# Side-chain chemistry at a nanobody interface with acyl carrier protein

A binder at this site must cover a hydrophobic helical face while accommodating the charges around it. The target, an acyl carrier protein from Pseudomonadota, presents leucine and valines beside a lysine, next to a stretch rich in glutamate and aspartate. All structures and binding effects here are computed estimates, and none has been tested experimentally.

Target sequence: MNASDLDKVRGFVAGMLRDHDDHGAFSDSESLIKVGRLDSLSVVKLVTFLEGDFAVDFGEVEFDPQRLDSVNGIAAVIEEYRALH

Starting nanobody: QVQLQESGGGLVQAGGSLRLSCAASGSTYGILWMGWYRQAPGKEREQVAGIFIDGSTNYADSVKGRFTISRDNDTVYLQMNSLKPEDTAVYYCAALTLGGLGYTRLYRYWGQGTQVTVSS

In silico complex, binder last:
Amino acid sequence: MNASDLDKVRGFVAGMLRDHDDHGAFSDSESLIKVGRLDSLSVVKLVTFLEGDFAVDFGEVEFDPQRLDSVNGIAAVIEEYRALH
Amino acid sequence: QVQLQESGGGLVQAGGSLRLSCAASGSTYGILWMGWYRQAPGKEREQVAGIFIDGSTNYADSVKGRFTISRDNDTVYLQMNSLKPEDTAVYYCAALTLGGLGYTRLYRYWGQGTQVTVSS
Repeated sequence: MNASDLDKVRGFVAGMLRDHDDHGAFSDSESLIKVGRLDSLSVVKLVTFLEGDFAVDFGEVEFDPQRLDSVNGIAAVIEEYRALH
Repeated sequence: QVQLQESGGGLVQAGGSLRLSCAASGSTYGILWMGWYRQAPGKEREQVAGIFIDGSTNYADSVKGRFTISRDNDTVYLQMNSLKPEDTAVYYCAALTLGGLGYTRLYRYWGQGTQVTVSS
């Protein structure tokens, strides 16, 4: 994943955290969902962002939102869908 | 467990308007987002617009300023103004829900689709 795409992901995550009055720093490897920094609605907003901005297709199947638990996890999902599609 | 029924598609001249409706039924309690995708012949399906349970909205850049999403309970509406031939597609309603044990899985449900055709 290039640096521009990664910055877009970081920026979106930071925006969601700010919407929850969470101004704490986060690293690319840091847990966001499991530790409770992002809630279920934030996960859905992340999914719609990935579909809109990165053409990720979460499609007709269920998926495990824990795959989106960090910036690195989100990046891996984007890369996986790009490789398969 | 969620059924989606679209309506309001049809044929309209460029510059015209249409209003799409999508009614959700079944286990609708867990719906966190409802919205619209569209697919034109030979193209990939794209997200058009949606509304989250907190009332915030999202729009594709290609429809901003022309399309408006709104919600009344379990029904969402897509008001489509200033329609262009490029808006011709099958429009699919979709819903994102949490489900499974402990509400730890994300599911997407689809409607059957409604055709929108914009003639020049």

Numbering is sequential along each chain and follows no antibody scheme. Replacements are always in the binder, and each round is compared with the reference, the best design up to that point.

## CDR3 and its neighbors along the helix and acidic stretch

Round 1 makes L96W+Y103F in CDR3, where L96 rests against target V44 and Y103 has no persistent partner. The pair is predicted to boost binding and becomes the reference. W96 keeps target V44 and reaches V47 and F63, while F103 stays unengaged. The larger indole probably fills hydrophobic space better, although its effect is not isolated.

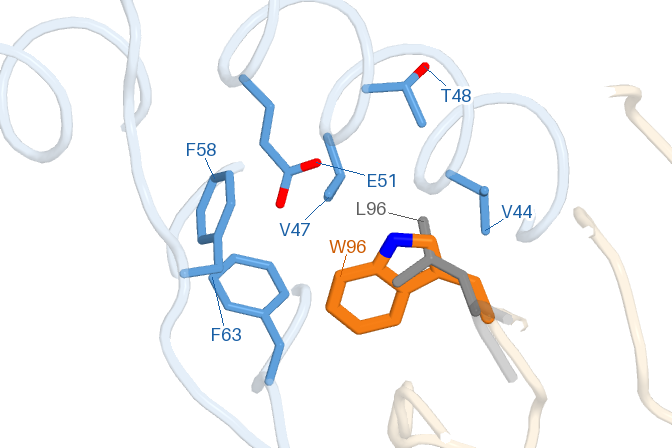
L96W is shown with target V44, V47, E51 and F63, with the old side chain gray, the new one orange and target residues blue. In every panel, a dashed line is a polar contact in that particular model; a bond that most other predictions lack is treated as absent in the text.

Round 2 tries R105W+L106F. R105 forms salt bridges with target E62 and D64, and L106 lies against target V44 and F63, sharing a backbone hydrogen bond with the latter. The variant scores about level with the reference, which stands. W105 covers target E62, F63 and D64, and F106 meets S40, V43, V44 and P65 with the backbone bond intact. Broader packing and a new salt bridge from binder R45 to target E60 may offset the lost ion pairs.

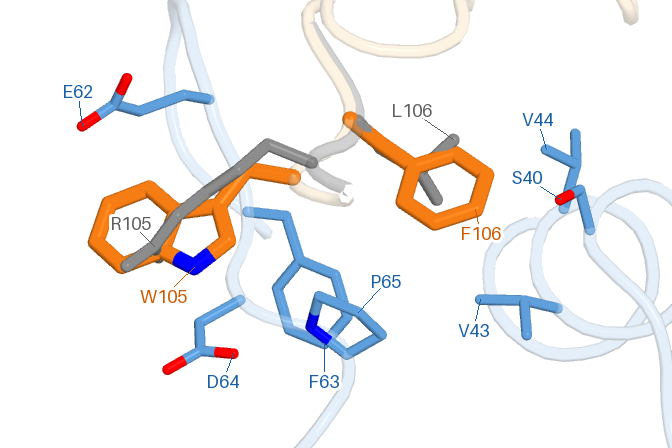
R105W+L106F is shown with target S40, V43, V44, E62, F63, D64 and P65.

In round 3, N58L+Y107L alters a CDR2 residue that grazes target T48 and a CDR3 residue lying against target E62. The combination is expected to help, and both replacements are carried forward. L58 now sits against target T48, and L107 keeps the E62 contact. Leucine plausibly suits the methyl group of threonine and the methylenes of glutamate, but either change could be responsible.

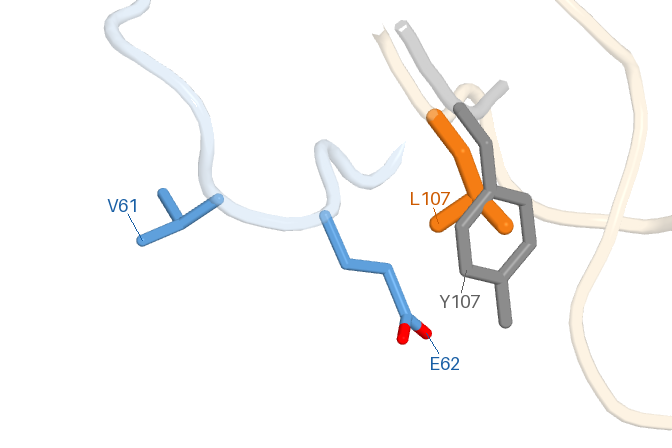
Y107L is shown with target V61 and E62.

Round 4 introduces R105H+R108F. R105 pairs with target E62 and D64, while R108 pairs with target E51 and D57 and hydrogen-bonds to the G59 backbone. The result is computed to be highly unfavorable. H105 hydrogen-bonds to target E62, but F108 only brushes E60 and V61. Binder F103 also gains target I33, S40 and V43 as binder L98 leaves S40. Removing both arginines probably leaves the acidic surface poorly compensated.

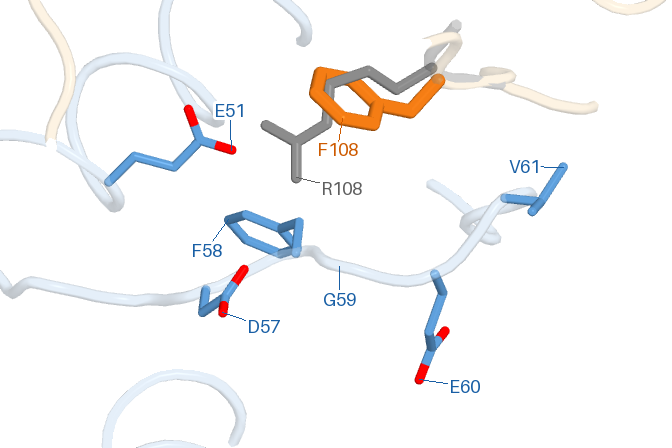
R108F is shown with target E51, D57, G59, E60 and V61.

Round 5 combines L32N+L58V, at leucines that touch target S40 and V44 (from CDR1) and target T48 (from CDR2), respectively. It scores below the reference. N32 retains only target V44, V58 has no stable contact, and binder R105 loses target D64. A polar amide and a shorter side chain likely cover the helix less well.

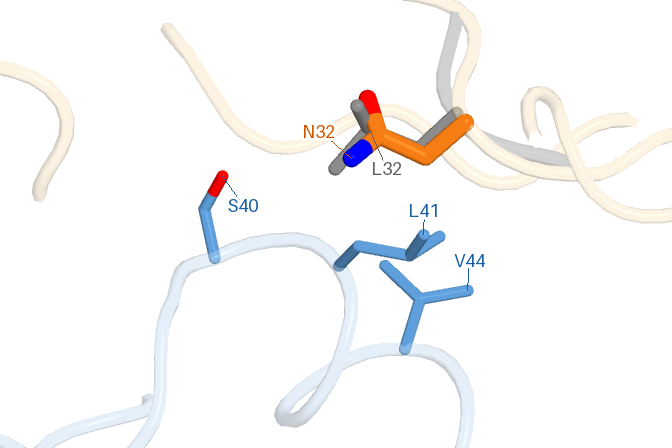
L32N is shown with target S40, L41 and V44.

Round 6 applies L58Y+L107G to the leucines resting on target T48 and E62. Binding is predicted to diminish sharply. Y58 finds no lasting partner, and G107 scarcely reaches target V61 and E62. Tyrosine may fit poorly at 58, while glycine removes side-chain packing and could loosen CDR3.

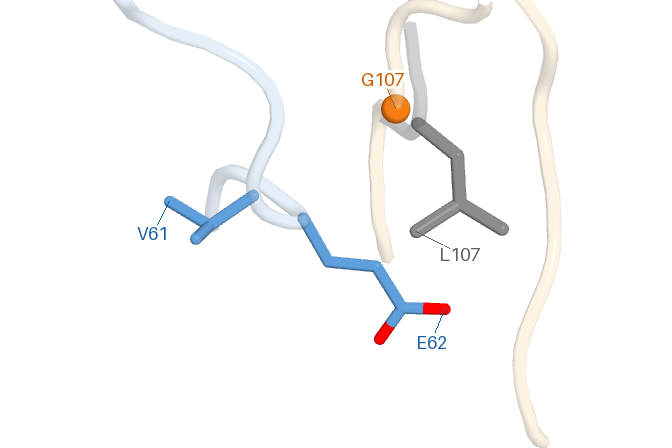
L107G is shown with target V61 and E62.

Round 7 pairs I53L+R108F. I53 in CDR2 contacts target L41, and R108 engages target E51, D57 and G59. The pair is expected to hurt substantially. L53 nearly loses target L41, while F108 lies against E60 and makes a backbone hydrogen bond with V61. Binder F103 and L98 exchange contacts as in round 4. A second large loss with R108F suggests that its salt bridges matter, although it is never tried alone.

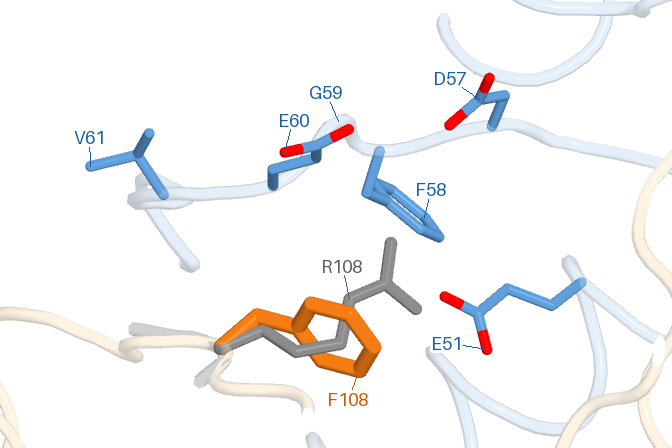
R108F is shown with target E51, D57, E60 and V61.

## CDR2 and CDR3 at the charged borders

Round 8 makes F52K+R105M. F52 spans target L41, V44, K45 and T48, and R105 pairs with target E62 and D64. The variant scores far below the reference. Its modeled placement is too uncertain for contacts to be assigned. Chemically, it trades a ring on the hydrophobic face for a positive charge near target K45 and removes an ion-pairing group, either of which could be costly.

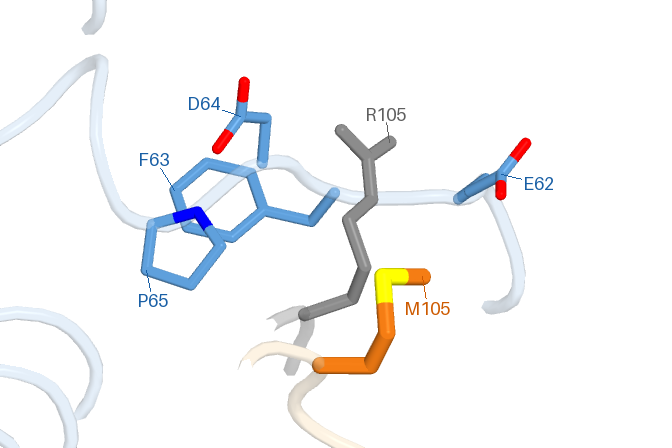
R105M is shown with target E62, F63, D64 and P65.

In round 9, S56R+L106I changes a CDR2 serine at the fringe of target K45 and the leucine covering target V43, V44 and F63. This is computed to be strongly unfavorable. R56 gains a salt bridge with target D19 but sits close to the like-charged K45. I106 keeps the backbone bond to target F63 yet loses V44, and binder R105 loses target D64. Repulsion and poorer packing may outweigh the new ion pair.

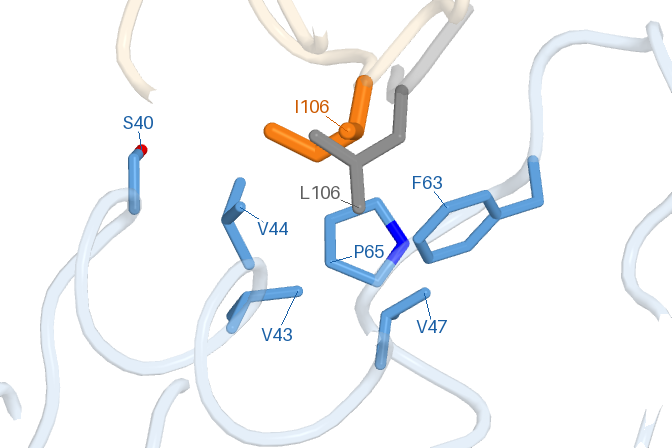
L106I is shown with target S40, V43, V44, V47 and F63.

Round 10 tests L98K+R108N in CDR3, where L98 touches target S40 and R108 engages target E51, D57 and G59. The pair is predicted to diminish binding. K98 only skims target S40, and N108 makes marginal contact with G59, E60 and V61. The binder's L58 and R105 also lose target T48 and D64, respectively. Net charge is unchanged, which suggests that placement of the positive charge matters.

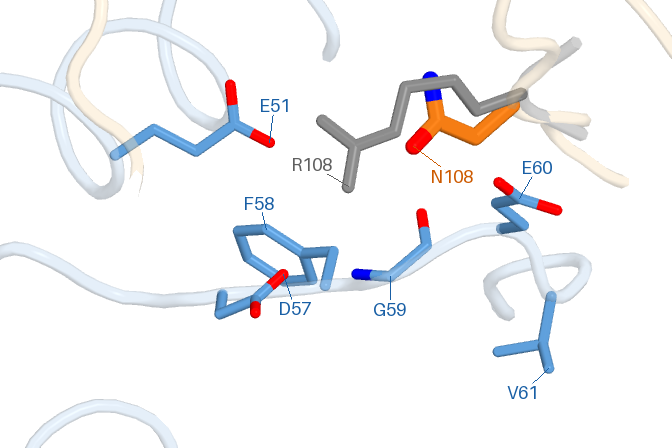
R108N is shown with target E51, D57, G59, E60 and V61.

## CDR1 and surrounding loops on the helical face

Round 11 brings L32M+W33Y to CDR1. L32 touches target S40 and V44, and W33 touches target V44 and T48. The design scores above the reference and takes its place. M32 adds target L41, Y33 keeps the tryptophan's partners, and binder W96 gains a hydrogen bond to target E51. Binder I53, L58 and L106 each give up some contact with the helix. Flexible methionine and a smaller ring may together let the interface settle more favorably.

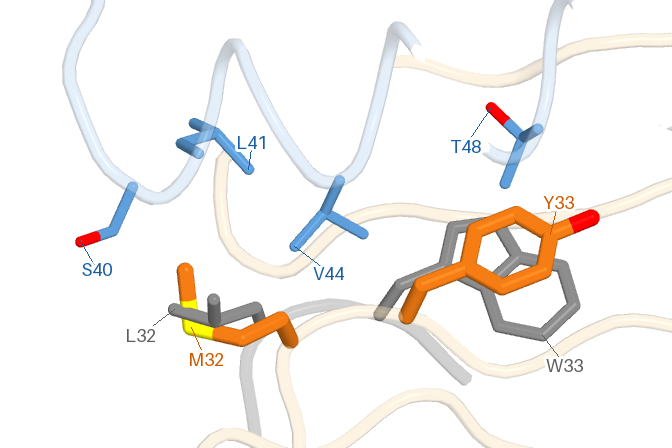
L32M+W33Y is shown with target S40, L41, V44 and T48.

Round 12 makes S56I+T104N. S56 now hydrogen-bonds to target K45, while T104 in CDR3 just reaches target P65. These replacements are expected to hurt considerably. I56 cannot form that bond, N104 remains peripheral, and binder W96 loses its hydrogen bond to target E51. A branched hydrocarbon is probably a poor neighbor for the lysine's charged tip.

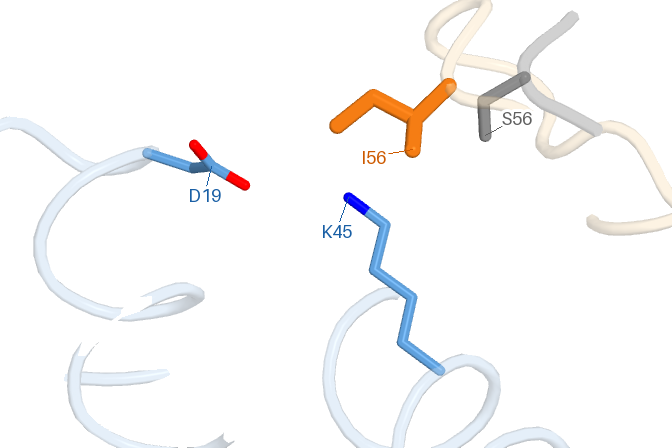
S56I is shown with target D19 and K45.

Round 13 tries M32W+S56Q, where M32 covers target S40, L41 and V44 and S56 hydrogen-bonds to target K45. A steep drop in binding is predicted. Both new residues keep the same partners, so their contacts do not explain it. Elsewhere, binder R105 loses target D64 and binder R108 loses target E60, hinting that the added bulk disturbs the fit.

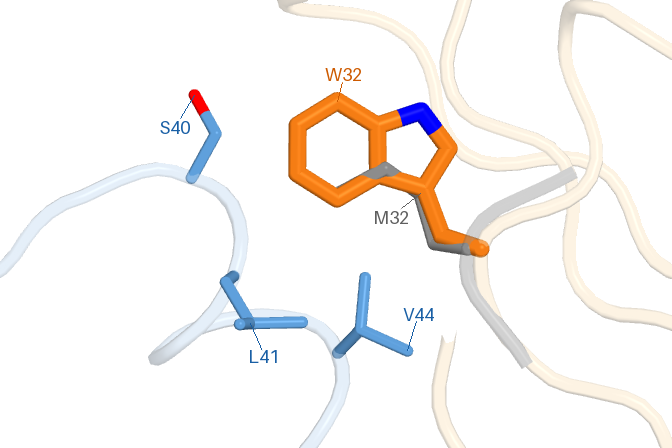
M32W is shown with target S40, L41 and V44.

In round 14, Y33S+L106F replaces the ring on target V44 and T48 and the leucine on target V47 and F63. The variant scores below the reference. S33 hardly reaches target V44, and binder W96 loses target E51, although F106 spreads across S40, V43, V44, F63 and P65. Because L106F was part of a neutral pair in round 2, the missing ring at 33 is the likelier cause.

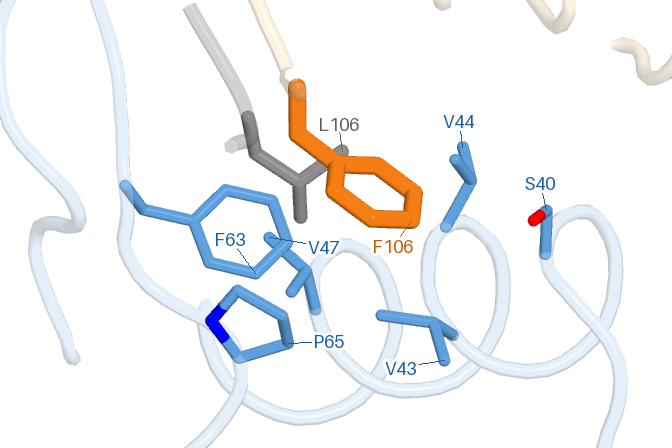
L106F is shown with target S40, V43, V44, V47, F63 and P65.

Round 15 applies Y33F+F52S. Both original rings contact target V44 and T48, and F52 also covers target L41 and K45. The change is computed to be unfavorable. F33 preserves the tyrosine's contacts, whereas S52 only grazes target L41 and K45. Lost coverage at 52 is the simpler explanation, though the tyrosine hydroxyl could also matter.

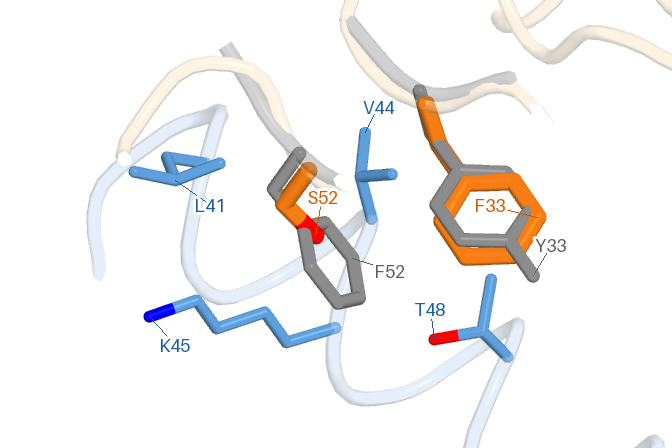
Y33F+F52S is shown with target L41, V44, K45 and T48.

Round 16 makes M32V+F52L. M32 lies across target S40, L41 and V44, and F52 across target L41, V44, K45 and T48. The variant scores well below the reference. V32 retains only target V44, L52 loses T48, and the hydrogen bonds from binder S56 to target K45 and binder W96 to target E51 disappear. Shrinking both residues probably leaves the helix less well covered, even though both remain hydrophobic.

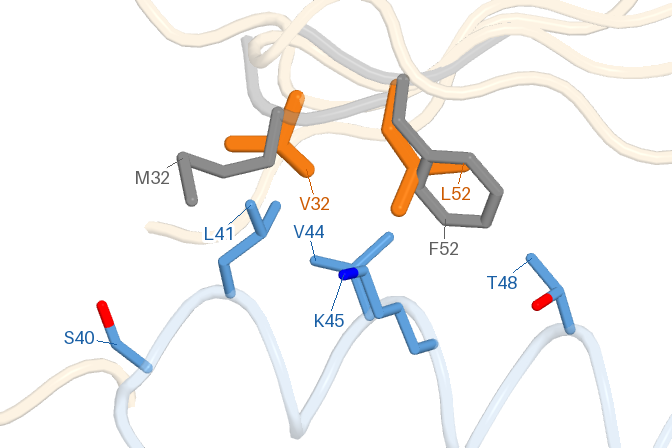
M32V+F52L is shown with target S40, L41, V44, K45 and T48.

## The interface as a whole

The best design comes from round 11 and carries L32M+W33Y+N58L+L96W+Y103F+Y107L. It is predicted to bind far better than the starting nanobody, and its interface is modeled with confidence.

Final nanobody: QVQLQESGGGLVQAGGSLRLSCAASGSTYGIMYMGWYRQAPGKEREQVAGIFIDGSTLYADSVKGRFTISRDNDTVYLQMNSLKPEDTAVYYCAAWTLGGLGFTRLLRYWGQGTQVTVSS

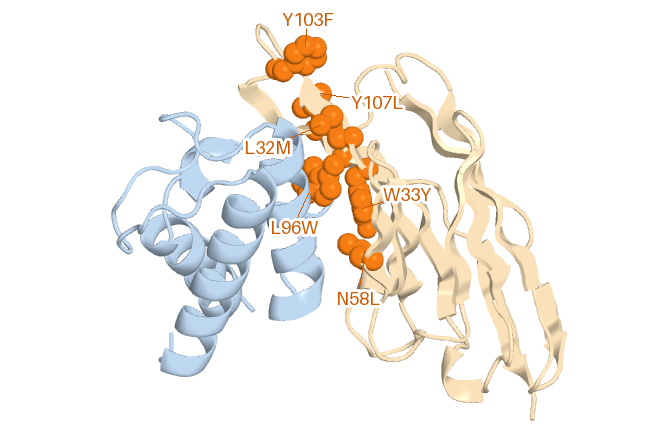
The final complex is shown with the target pale blue, the binder pale orange and side chains that differ from the start as orange spheres.

Because replacements came in pairs, preferences at single positions are inferences. Over target L41, V44, V47, T48 and F63, the predictions favor well-fitted hydrophobic side chains from the binder: methionine at 32, aromatic rings at 33 and 52, tryptophan at 96 and leucine at 106, whose backbone bonds to target F63. Binder L107 supplies packing against target E62.

At the borders, they favor complementary polar groups. Binder D54 and a small serine at 56 meet target K45, while binder Y37, W96 and R108 engage target E51. Arginine at 108 is the most consistently supported charge. Binder R105 pairs with target E62 and D64, though tryptophan there is tolerated alongside F106.

The predictions argue against small or polar residues at 32, 33 and 52, tryptophan at 32, larger residues at 56, glycine at 107, removing the charge at 108, and placing a positive charge beside target K45.